# A minibinder against an Arthrobacter acylglycerol kinase family protein

A lone cysteine lay at the center of the site, on a strand flanked by hydrophobic side chains and an acidic loop. It belonged to the target, an acylglycerol kinase family protein from an unclassified Arthrobacter.

Target sequence, possibly a single domain: MTTPHRFDTITIIFNPNSTGDAPTLAQELSDELVPALPGTEIRLQPTEHAGHAVDLAQKAASAPNALIVSVSGDGGYNEVVNGVMASGSDDAVCAVLAAGNANDHSRVIGRKPLA

Starting minibinder, 87 residues: LSKEERLRRLLEEMGLEDISIFEEGDNLIAEARKTLGTGSAQEAFEFAERLRNELKRAFPGDYIGLHFAFDSERYILDFMIILRKRQ

Co-folded model of the target and the binder:
């Protein structure tokens, strides 16, 4: 029997209309992971409107052994975290990807007090 | 060993650094950093998957979640780990 030692699915959520590097970074991440992780389903998932990332993340987090990646954007990361938390999954892991923008470890993912 | 001491030891054994553990509401929160030095997104995500599995194994019933920020140029992972504060 083969025991997988990696995520079963990785869903990369990004805003295709971002004026920054997010669409390029999302595609580059997918291009790197597909050949590197042949046993993992890589899903490149553009958002279509504000709030869509919440729904996408919630659905993706329901899959077993899932990683949900938000490629950096102002509100997109918070939506992904909220969606993963709303799924109730204790199996899903959430990540944010941003070149040079995510170096503040005090950035509270899912732990920041919400008003 | 307290839950906090067990968590800190686990994170140290896995090579995480800058470990900060604190209570927030009904939860025990840990923040910690993993520096890969060189690598790939594959290596970063495989490490995250192993960490999630170790946390679930070590803290059954208490593990809530794992989140991280990934610096894809320096391959630094900044984790947040959430456990129930049950004593």
């Amino acid at each position: 029997m083969t025991t997988p030692h990696r995520f079963d699915t990785i869903t990369i959520i990004f805003n295709p209309n971002s004026t920054g590097d997010a669409p390029t970074l999302a595609q580059e991440l997918s291009d790197e992971l597909v050949p590197a992780l042949p046993g993992t389903e890589i899903r490149l998932q553009p958002t279509e409107h504000a709030g869509h990332a919440v729904d996408l993340a919630q659905k993706a987090a329901s899959a077993p052994n899932a990683l949900i990646v938000s490629v950096s954007g102002d509100g997109g990361y918070n939506e992904v975290v909220n969606g993963v938390m709303a799924s109730g999954s204790d199996d899903a892991v959430c990540a944010v990807l941003a070149a040079g923008n995510a170096n503040d470890h005090s950035r509270v993912i899912g732990r920041k007090p919400l008003a | 060993l307290s839950k906090e001491e067990r968590l800190r030891r686990l994170l140290e054994e896995m090579g995480l650094e800058d470990i900060s553990i604190f209570e927030e509401g009904d939860n025990l929160i840990a923040e910690a950093r993993k520096t890969l030095g060189t690598g790939s997104a594959q290596e970063a995500f495989e490490f995250a998957e192993r960490l999630r599995n170790e946390l679930k194994r070590a803290f059954p019933g208490d593990y809530i979640g794992l989140h991280f920020a990934f610096d894809s140029e320096r391959y630094i992972l900044d984790f947040m780990i959430i456990l129930r504060k049950r004593q």

The binder's third strand paired with the backbone of that cysteine, target C94, and of target V96. Its second helix covered the neighboring hydrophobic surface and reached target R6, D90 and D91. Structures and outcomes alike were computed rather than measured, with each effect judged by comparing predicted interfaces. Every step began from the best design so far, called the reference.

## Step 1: H67Q

Introducing H67Q into the binder's third strand raised its predicted affinity for the target. The histidine had rested against target C94 and I109. Glutamine kept the cysteine contact and formed a hydrogen bond to target Y77, while binder A69 took up the contact with target I109. The flexible amide may have fitted this spot better than the ring. This variant became the reference.

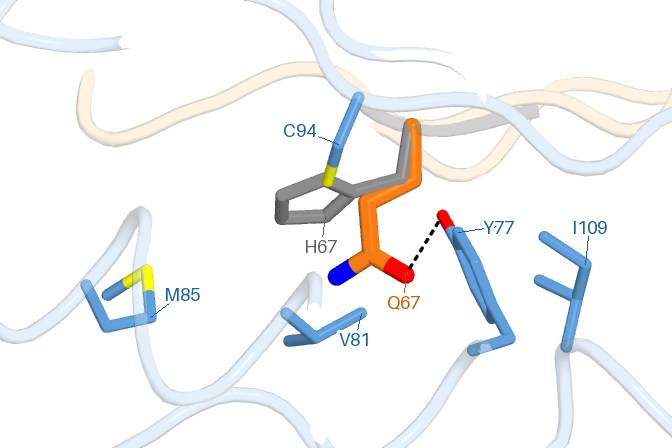
H67Q, with the old side chain in gray, the new one in orange, and target Y77, V81, C94 and I109 in blue. Dashes in these pictures mark polar contacts in a single prediction; the description keeps to bonds found in a majority of the models.

## Step 2: D78N

With D78N, the modelled interaction was undisturbed. Aspartate and asparagine alike only grazed target H105 from the binder's fourth strand, suggesting that the charge contributed little. The change was not kept.

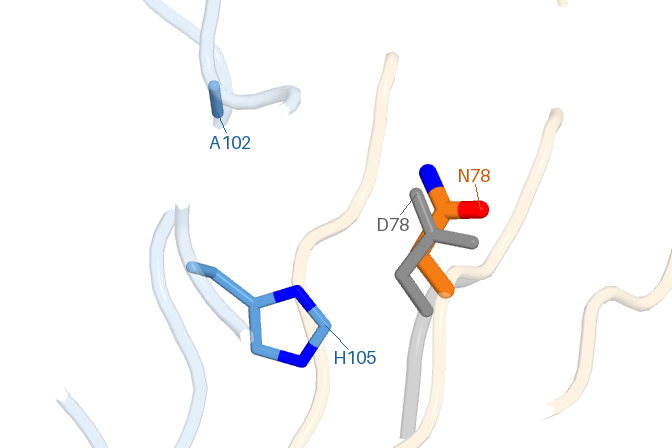
D78N beside target A102 and H105.

## Step 3: Q42E

When Q42E was introduced into the second helix, predicted binding stayed about the same. Glutamate lay against target A36 and L37 just as glutamine had, and these nonpolar neighbors offered its charge no partner. The reference remained in place.

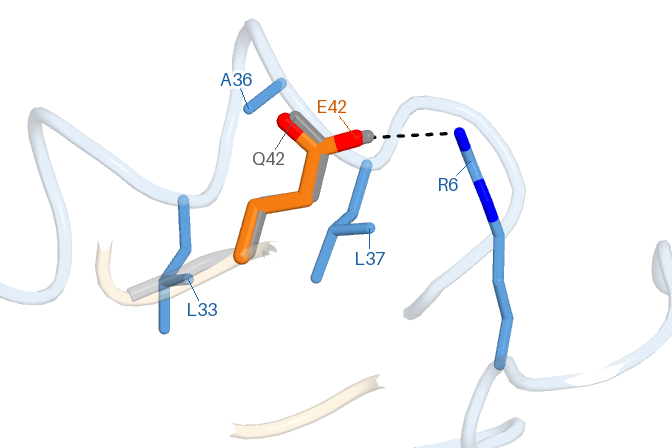
Q42E near target R6, L33, A36 and L37.

## Step 4: N27K and K56A

In the predictions, the N27K and K56A variant seemed to bind far less strongly than the reference. Position 27, on the binder's second strand, hardly reached the target in either form. Binder K56, on the second helix, had made salt bridges to target D90 and D91 and a hydrogen bond to the backbone of the former. Alanine held no lasting contact, and binder R52 also lost its bridge to target D91.

Loosening the hold on the acidic loop was the likelier cause, although the changes were not tested separately. Both were discarded.

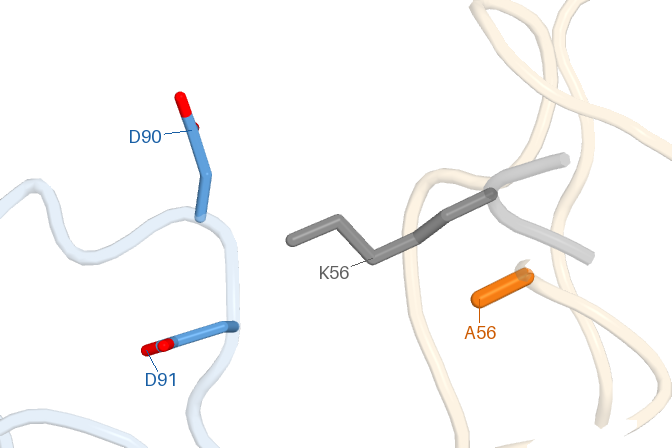
K56A beside target D90 and D91.

## Step 5: N27W and A41W

Introducing N27W and A41W sharply lowered the computed affinity. Binder W27 merely brushed target P113 and A115. On the second helix, binder W41 preserved alanine's backbone hydrogen bond to target E32 and added packing against target L29, E32 and L97. Elsewhere, however, binder E46 lost its packing against target R6, binder R52 its salt bridge, and binder Q67 its hydrogen bond.

The added bulk may have shifted the binder off its established contacts, but neither tryptophan could be blamed alone. Neither was retained.

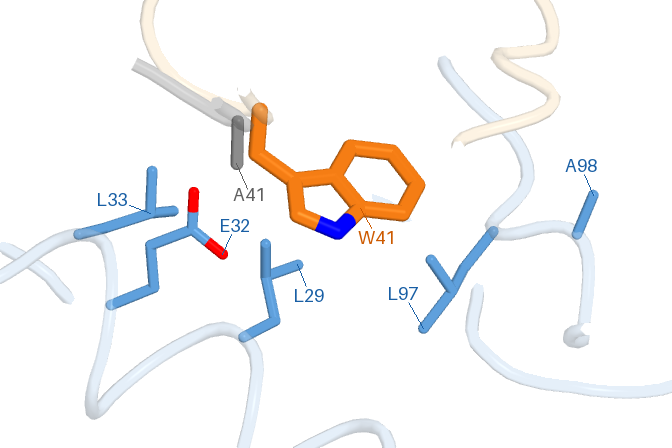
A41W among target L29, E32, L33 and L97.

## Step 6: F68Y

Due to F68Y, the modelled interaction was severely undermined. Binder F68, on the third strand, had nestled against target L67, V93 and A95. Tyrosine maintained the backbone pairing with target C94 and V96 but no longer touched target L67. The salt bridge from binder R52 to target D91 also disappeared.

A hydroxyl is costly to bury without a hydrogen-bond partner, which plausibly made tyrosine a poor match for this nonpolar patch. The reference kept phenylalanine.

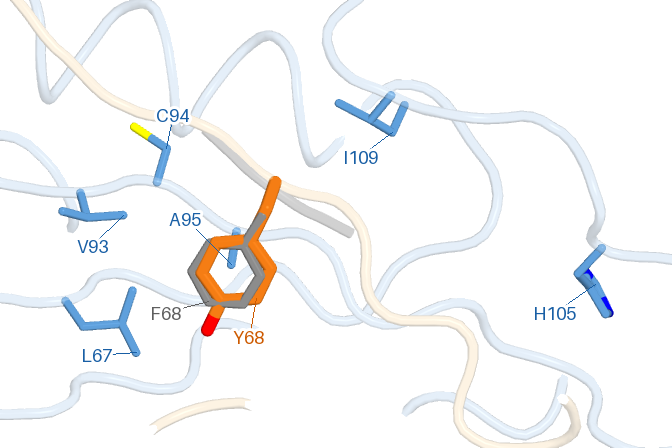
F68Y with target L67, V93, C94 and A95.

## Step 7: F68N and F70Y

When F68N and F70Y were introduced together, predicted binding weakened greatly. The two phenylalanines had paired with the target backbone while their rings covered target L67, V93, A95 and L97. The variant could not be placed on the target with confidence, so its contacts were unknown. A small polar residue at binder position 68 was a reasonable suspect, but its effect could not be separated from that of F70Y. The pair was dropped.

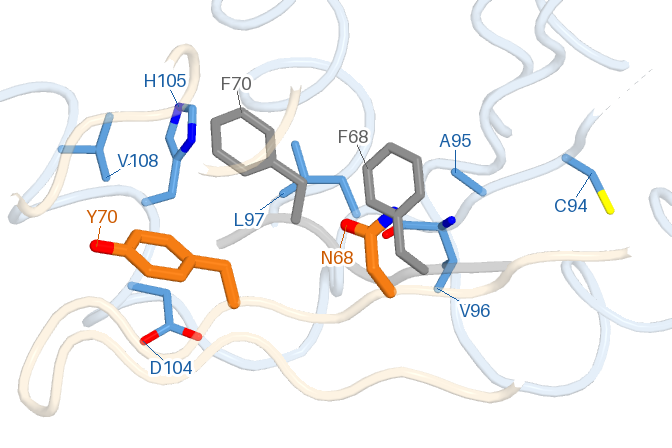
F68N and F70Y with target C94, A95, V96 and L97.

## Step 8: E49Q

The E49Q variant was predicted to bind far less strongly than the reference. From the second helix, binder E49 had leaned on target H5, R6 and F7. Glutamine retained the latter two, while binder E46 stopped packing against target R6. These modest differences did not explain so large a decline. The change was rejected.

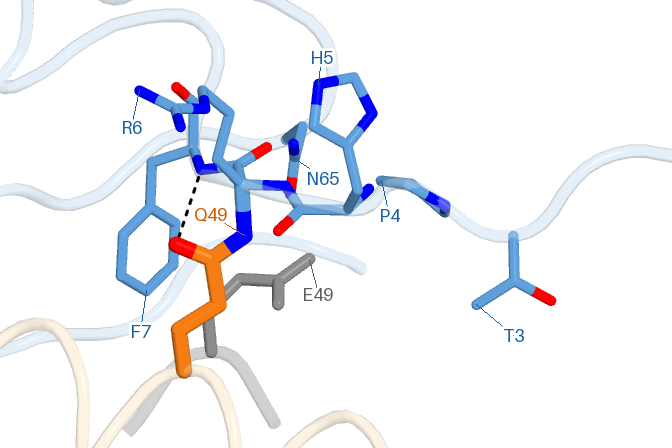
E49Q beside target H5, R6, F7 and N65.

## Step 9: E49V

Introducing E49V kept the binder's predicted affinity. Valine touched target H5, R6 and F7 as glutamate had, and binder N53 gained contacts with target T3 and P4. A negative charge thus appeared dispensable here, so its removal alone could not account for the glutamine result. The reference was unchanged.

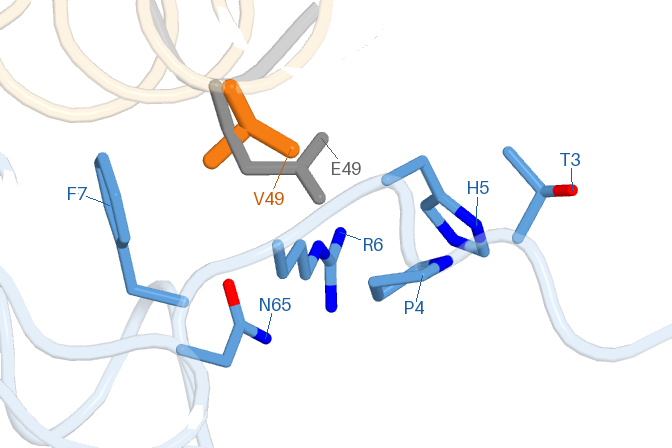
E49V near target T3, P4, H5, R6 and F7.

## Step 10: E46S and F68L

With E46S and F68L, the computed interaction held steady. On the second helix, serine gave up glutamate's packing against target R6 but stayed against target H5 and hydrogen-bonded to its backbone. Binder L68 preserved the strand pairing and the contact with target A95, though it fell short of target L67 and V93.

Compensation between the changes was possible. Still, the result suggested that tyrosine had suffered from its hydroxyl or its size more than from losing target L67. Neither change was carried forward.

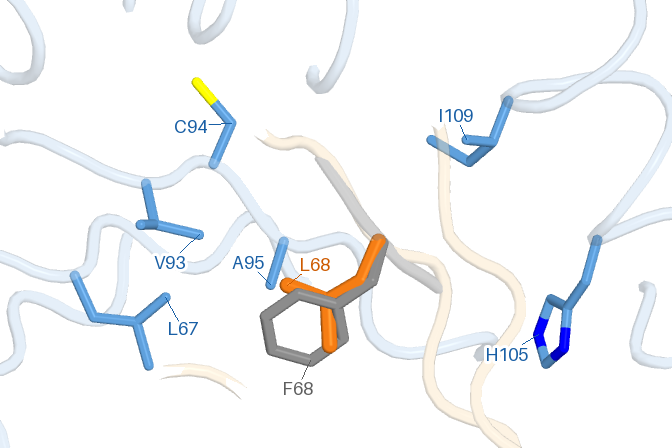
F68L with target L67, V93, C94 and A95.

## Step 11: Q42A and R52K

When Q42A and R52K were introduced into the second helix, predicted binding improved. Alanine kept the contact with target L37 and released target A36. Lysine reproduced arginine's interactions: hydrogen bonds to target N65 and the backbone of target D91, a salt bridge to that aspartate, and packing against target V93.

The new contacts arose elsewhere, as binder E49 hydrogen-bonded to target N65 and binder D78 met target S106. Smaller side chains may have let the helix settle more comfortably, though neither change could take sole credit. Both joined H67Q in the new reference.

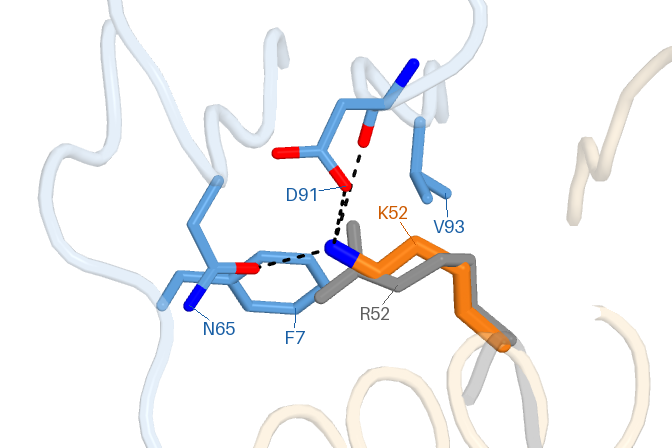
R52K among target F7, N65, D91 and V93.

## Step 12: E46D

As modelled, the E46D variant seemed to bind about as strongly as the reference. The shorter acid lost glutamate's packing against target R6 and L37 but still formed the salt bridge to that arginine. The extra reach apparently mattered little, and the change was set aside.

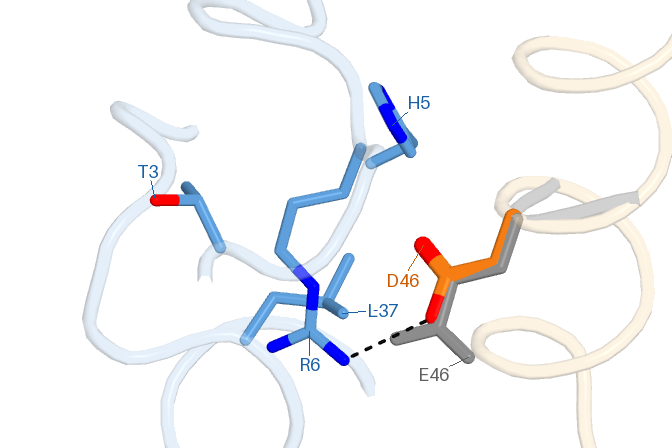
E46D near target H5, R6 and L37.

## Step 13: F45M

Introducing F45M left the expected affinity about where it was. Binder F45 had projected from the second helix onto target L29, L33, L67 and V69. Methionine found an overlapping footprint on target I10, L33 and L67, suggesting that a flexible hydrophobic chain could stand in for the ring. Phenylalanine stayed in the reference.

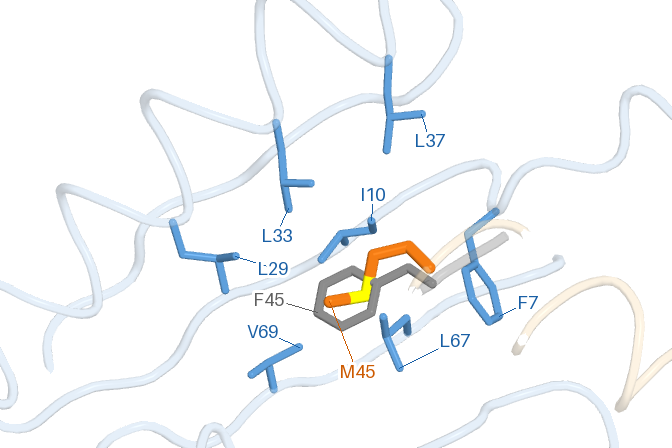
F45M among target I10, L29, L33, L67 and V69.

## Step 14: I64L

I64L left the modelled interaction undisturbed. Neither isomer made a persistent contact with the target from this part of the third strand, so the exchange probably had little to act on. It was not adopted.

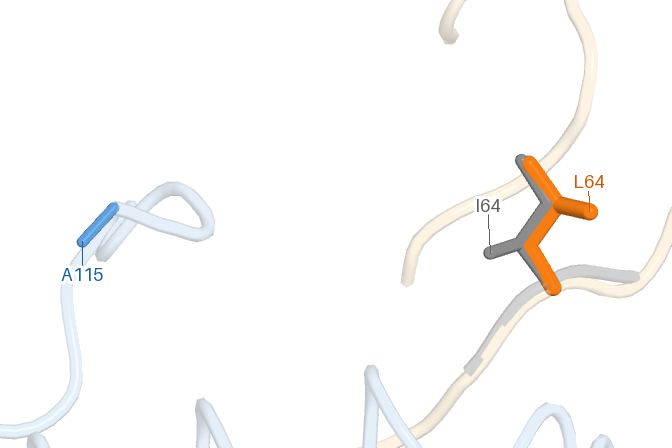
I64L shown with target A115.

## Step 15: E49A

When E49A was introduced, predicted binding stayed about the same. Even alanine touched target H5, R6 and F7, although the hydrogen bond to target N65 was gone. Binder K56 let go of target D90 while binder R86 formed a salt bridge to it, perhaps offsetting the loss. The reference stood.

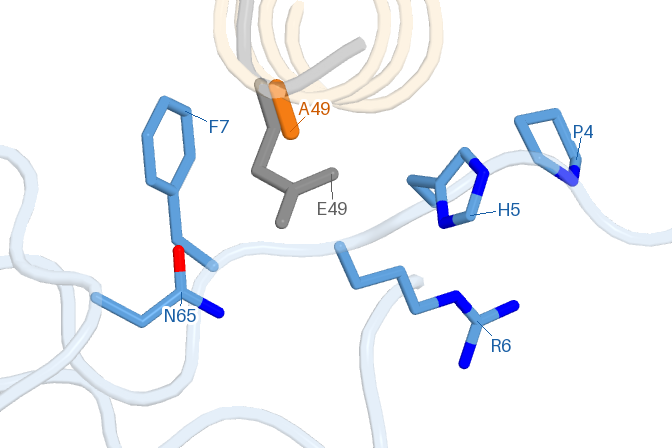
E49A beside target H5, R6, F7 and N65.

## Step 16: A42T and L66I

The A42T and L66I variant was predicted to bind less strongly than the reference. Threonine added hydrogen bonding to target E32 and packing against target A36. On the third strand, isoleucine kept leucine's contact with target V93 and gained backbone pairing with target C94. Meanwhile, binder A48 parted from target F7, and binder E49 from target N65.

Both new residues branch close to the backbone, a shape that helices in particular accommodate poorly. That may have disturbed the fit, but the contacts did not settle which change was responsible. Both were discarded.

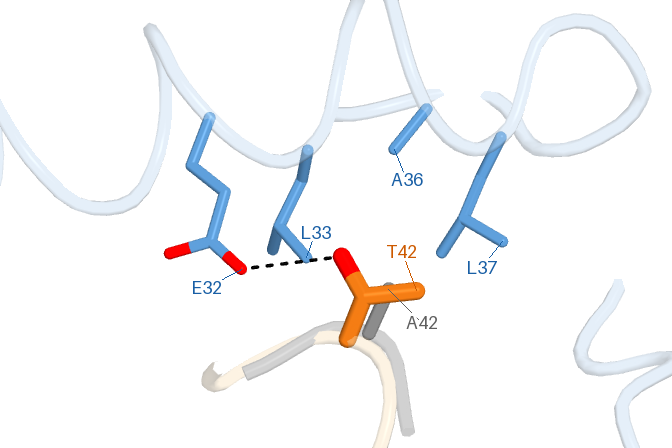
A42T near target E32, L33, A36 and L37.

## Step 17: Q67L

Introducing Q67L into the binder maintained its computed affinity. Leucine stayed against target V81 and C94 but lacked glutamine's contact with target I109 and its hydrogen bond to target Y77. That bond therefore seemed optional, and the earlier gain over histidine may have owed as much to shape as to polarity. Glutamine was retained.

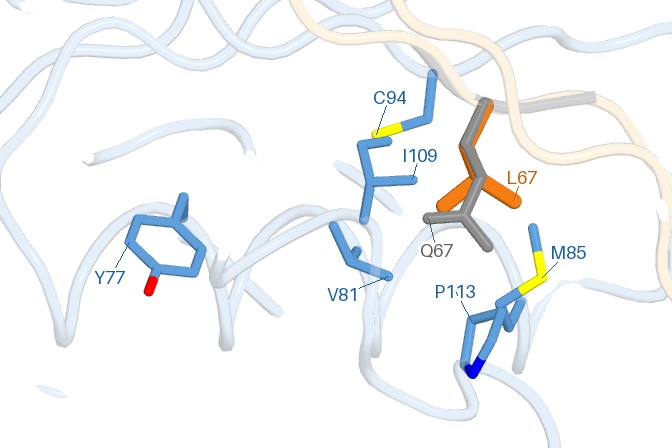
Q67L with target Y77, V81, C94 and I109.

## Step 18: E49F

With E49F, the predicted interaction was essentially unchanged. The ring spread across target P4, H5, R6, F7 and N65, but glutamate's hydrogen bond was lost, as was the contact between binder A48 and target F7. This loop surface appeared to accept bulk without rewarding it, and the change was not kept.

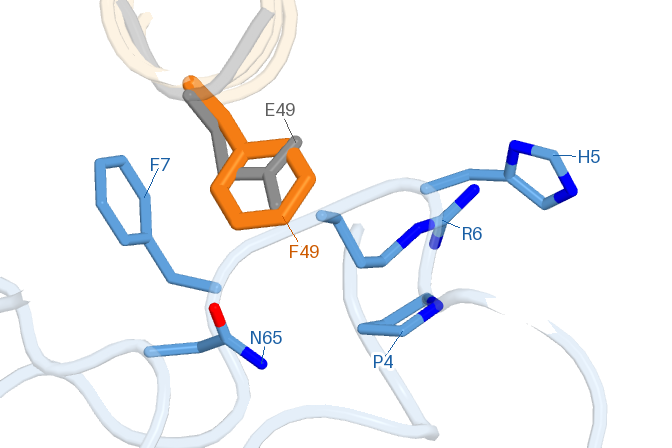
E49F beside target P4, H5, R6, F7 and N65.

## The design with H67Q, Q42A and R52K

The best design overall was the reference established in step 11. It was predicted to bind better than the starting minibinder, and its interface was modelled with confidence.

Final sequence: LSKEERLRRLLEEMGLEDISIFEEGDNLIAEARKTLGTGSAAEAFEFAERLKNELKRAFPGDYIGLQFAFDSERYILDFMIILRKRQ

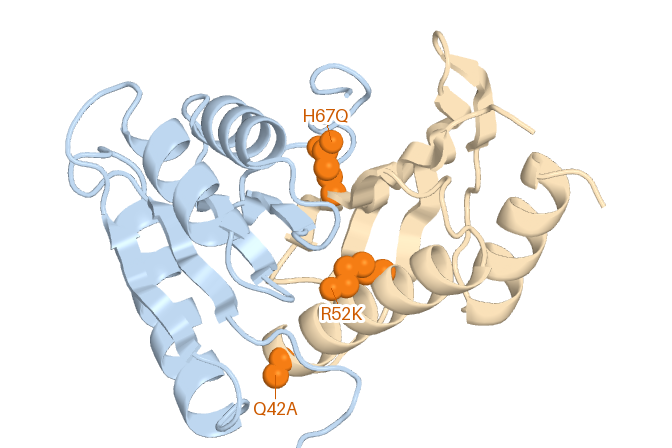
The whole final complex, with the target in pale blue, the binder in pale orange, and the side chains from H67Q, Q42A and R52K as orange spheres.

## What the target wanted from a binder

The predictions favored a binder strand paired with the backbone of target C94, V96 and A98, with nonpolar side chains at binder positions 66, 68 and 70. Binder position 68 suited phenylalanine and tolerated leucine, at least alongside E46S. At binder position 67, glutamine outperformed histidine, and leucine matched glutamine.

Along the binder's helix, they favored phenylalanine or methionine at position 45 for the hydrophobic surface, and positive side chains at 52 and 56 facing target D90 and D91. The best combination placed alanine at 42 and lysine at 52. Position 46 accepted either acid opposite target R6, while position 49 accepted glutamate, valine, alanine or phenylalanine.

The predictions argued against tyrosine at binder position 68 and, for unclear reasons, glutamine at 49. Paired changes also cast suspicion on asparagine at 68 with tyrosine at 70, tryptophans at 27 and 41, threonine at 42 with isoleucine at 66, and removal of the lysine at 56. Extra local contacts were no guarantee of better predicted binding, and the favored designs preserved the strand pairing, the nonpolar core and the hold on the acidic loop together.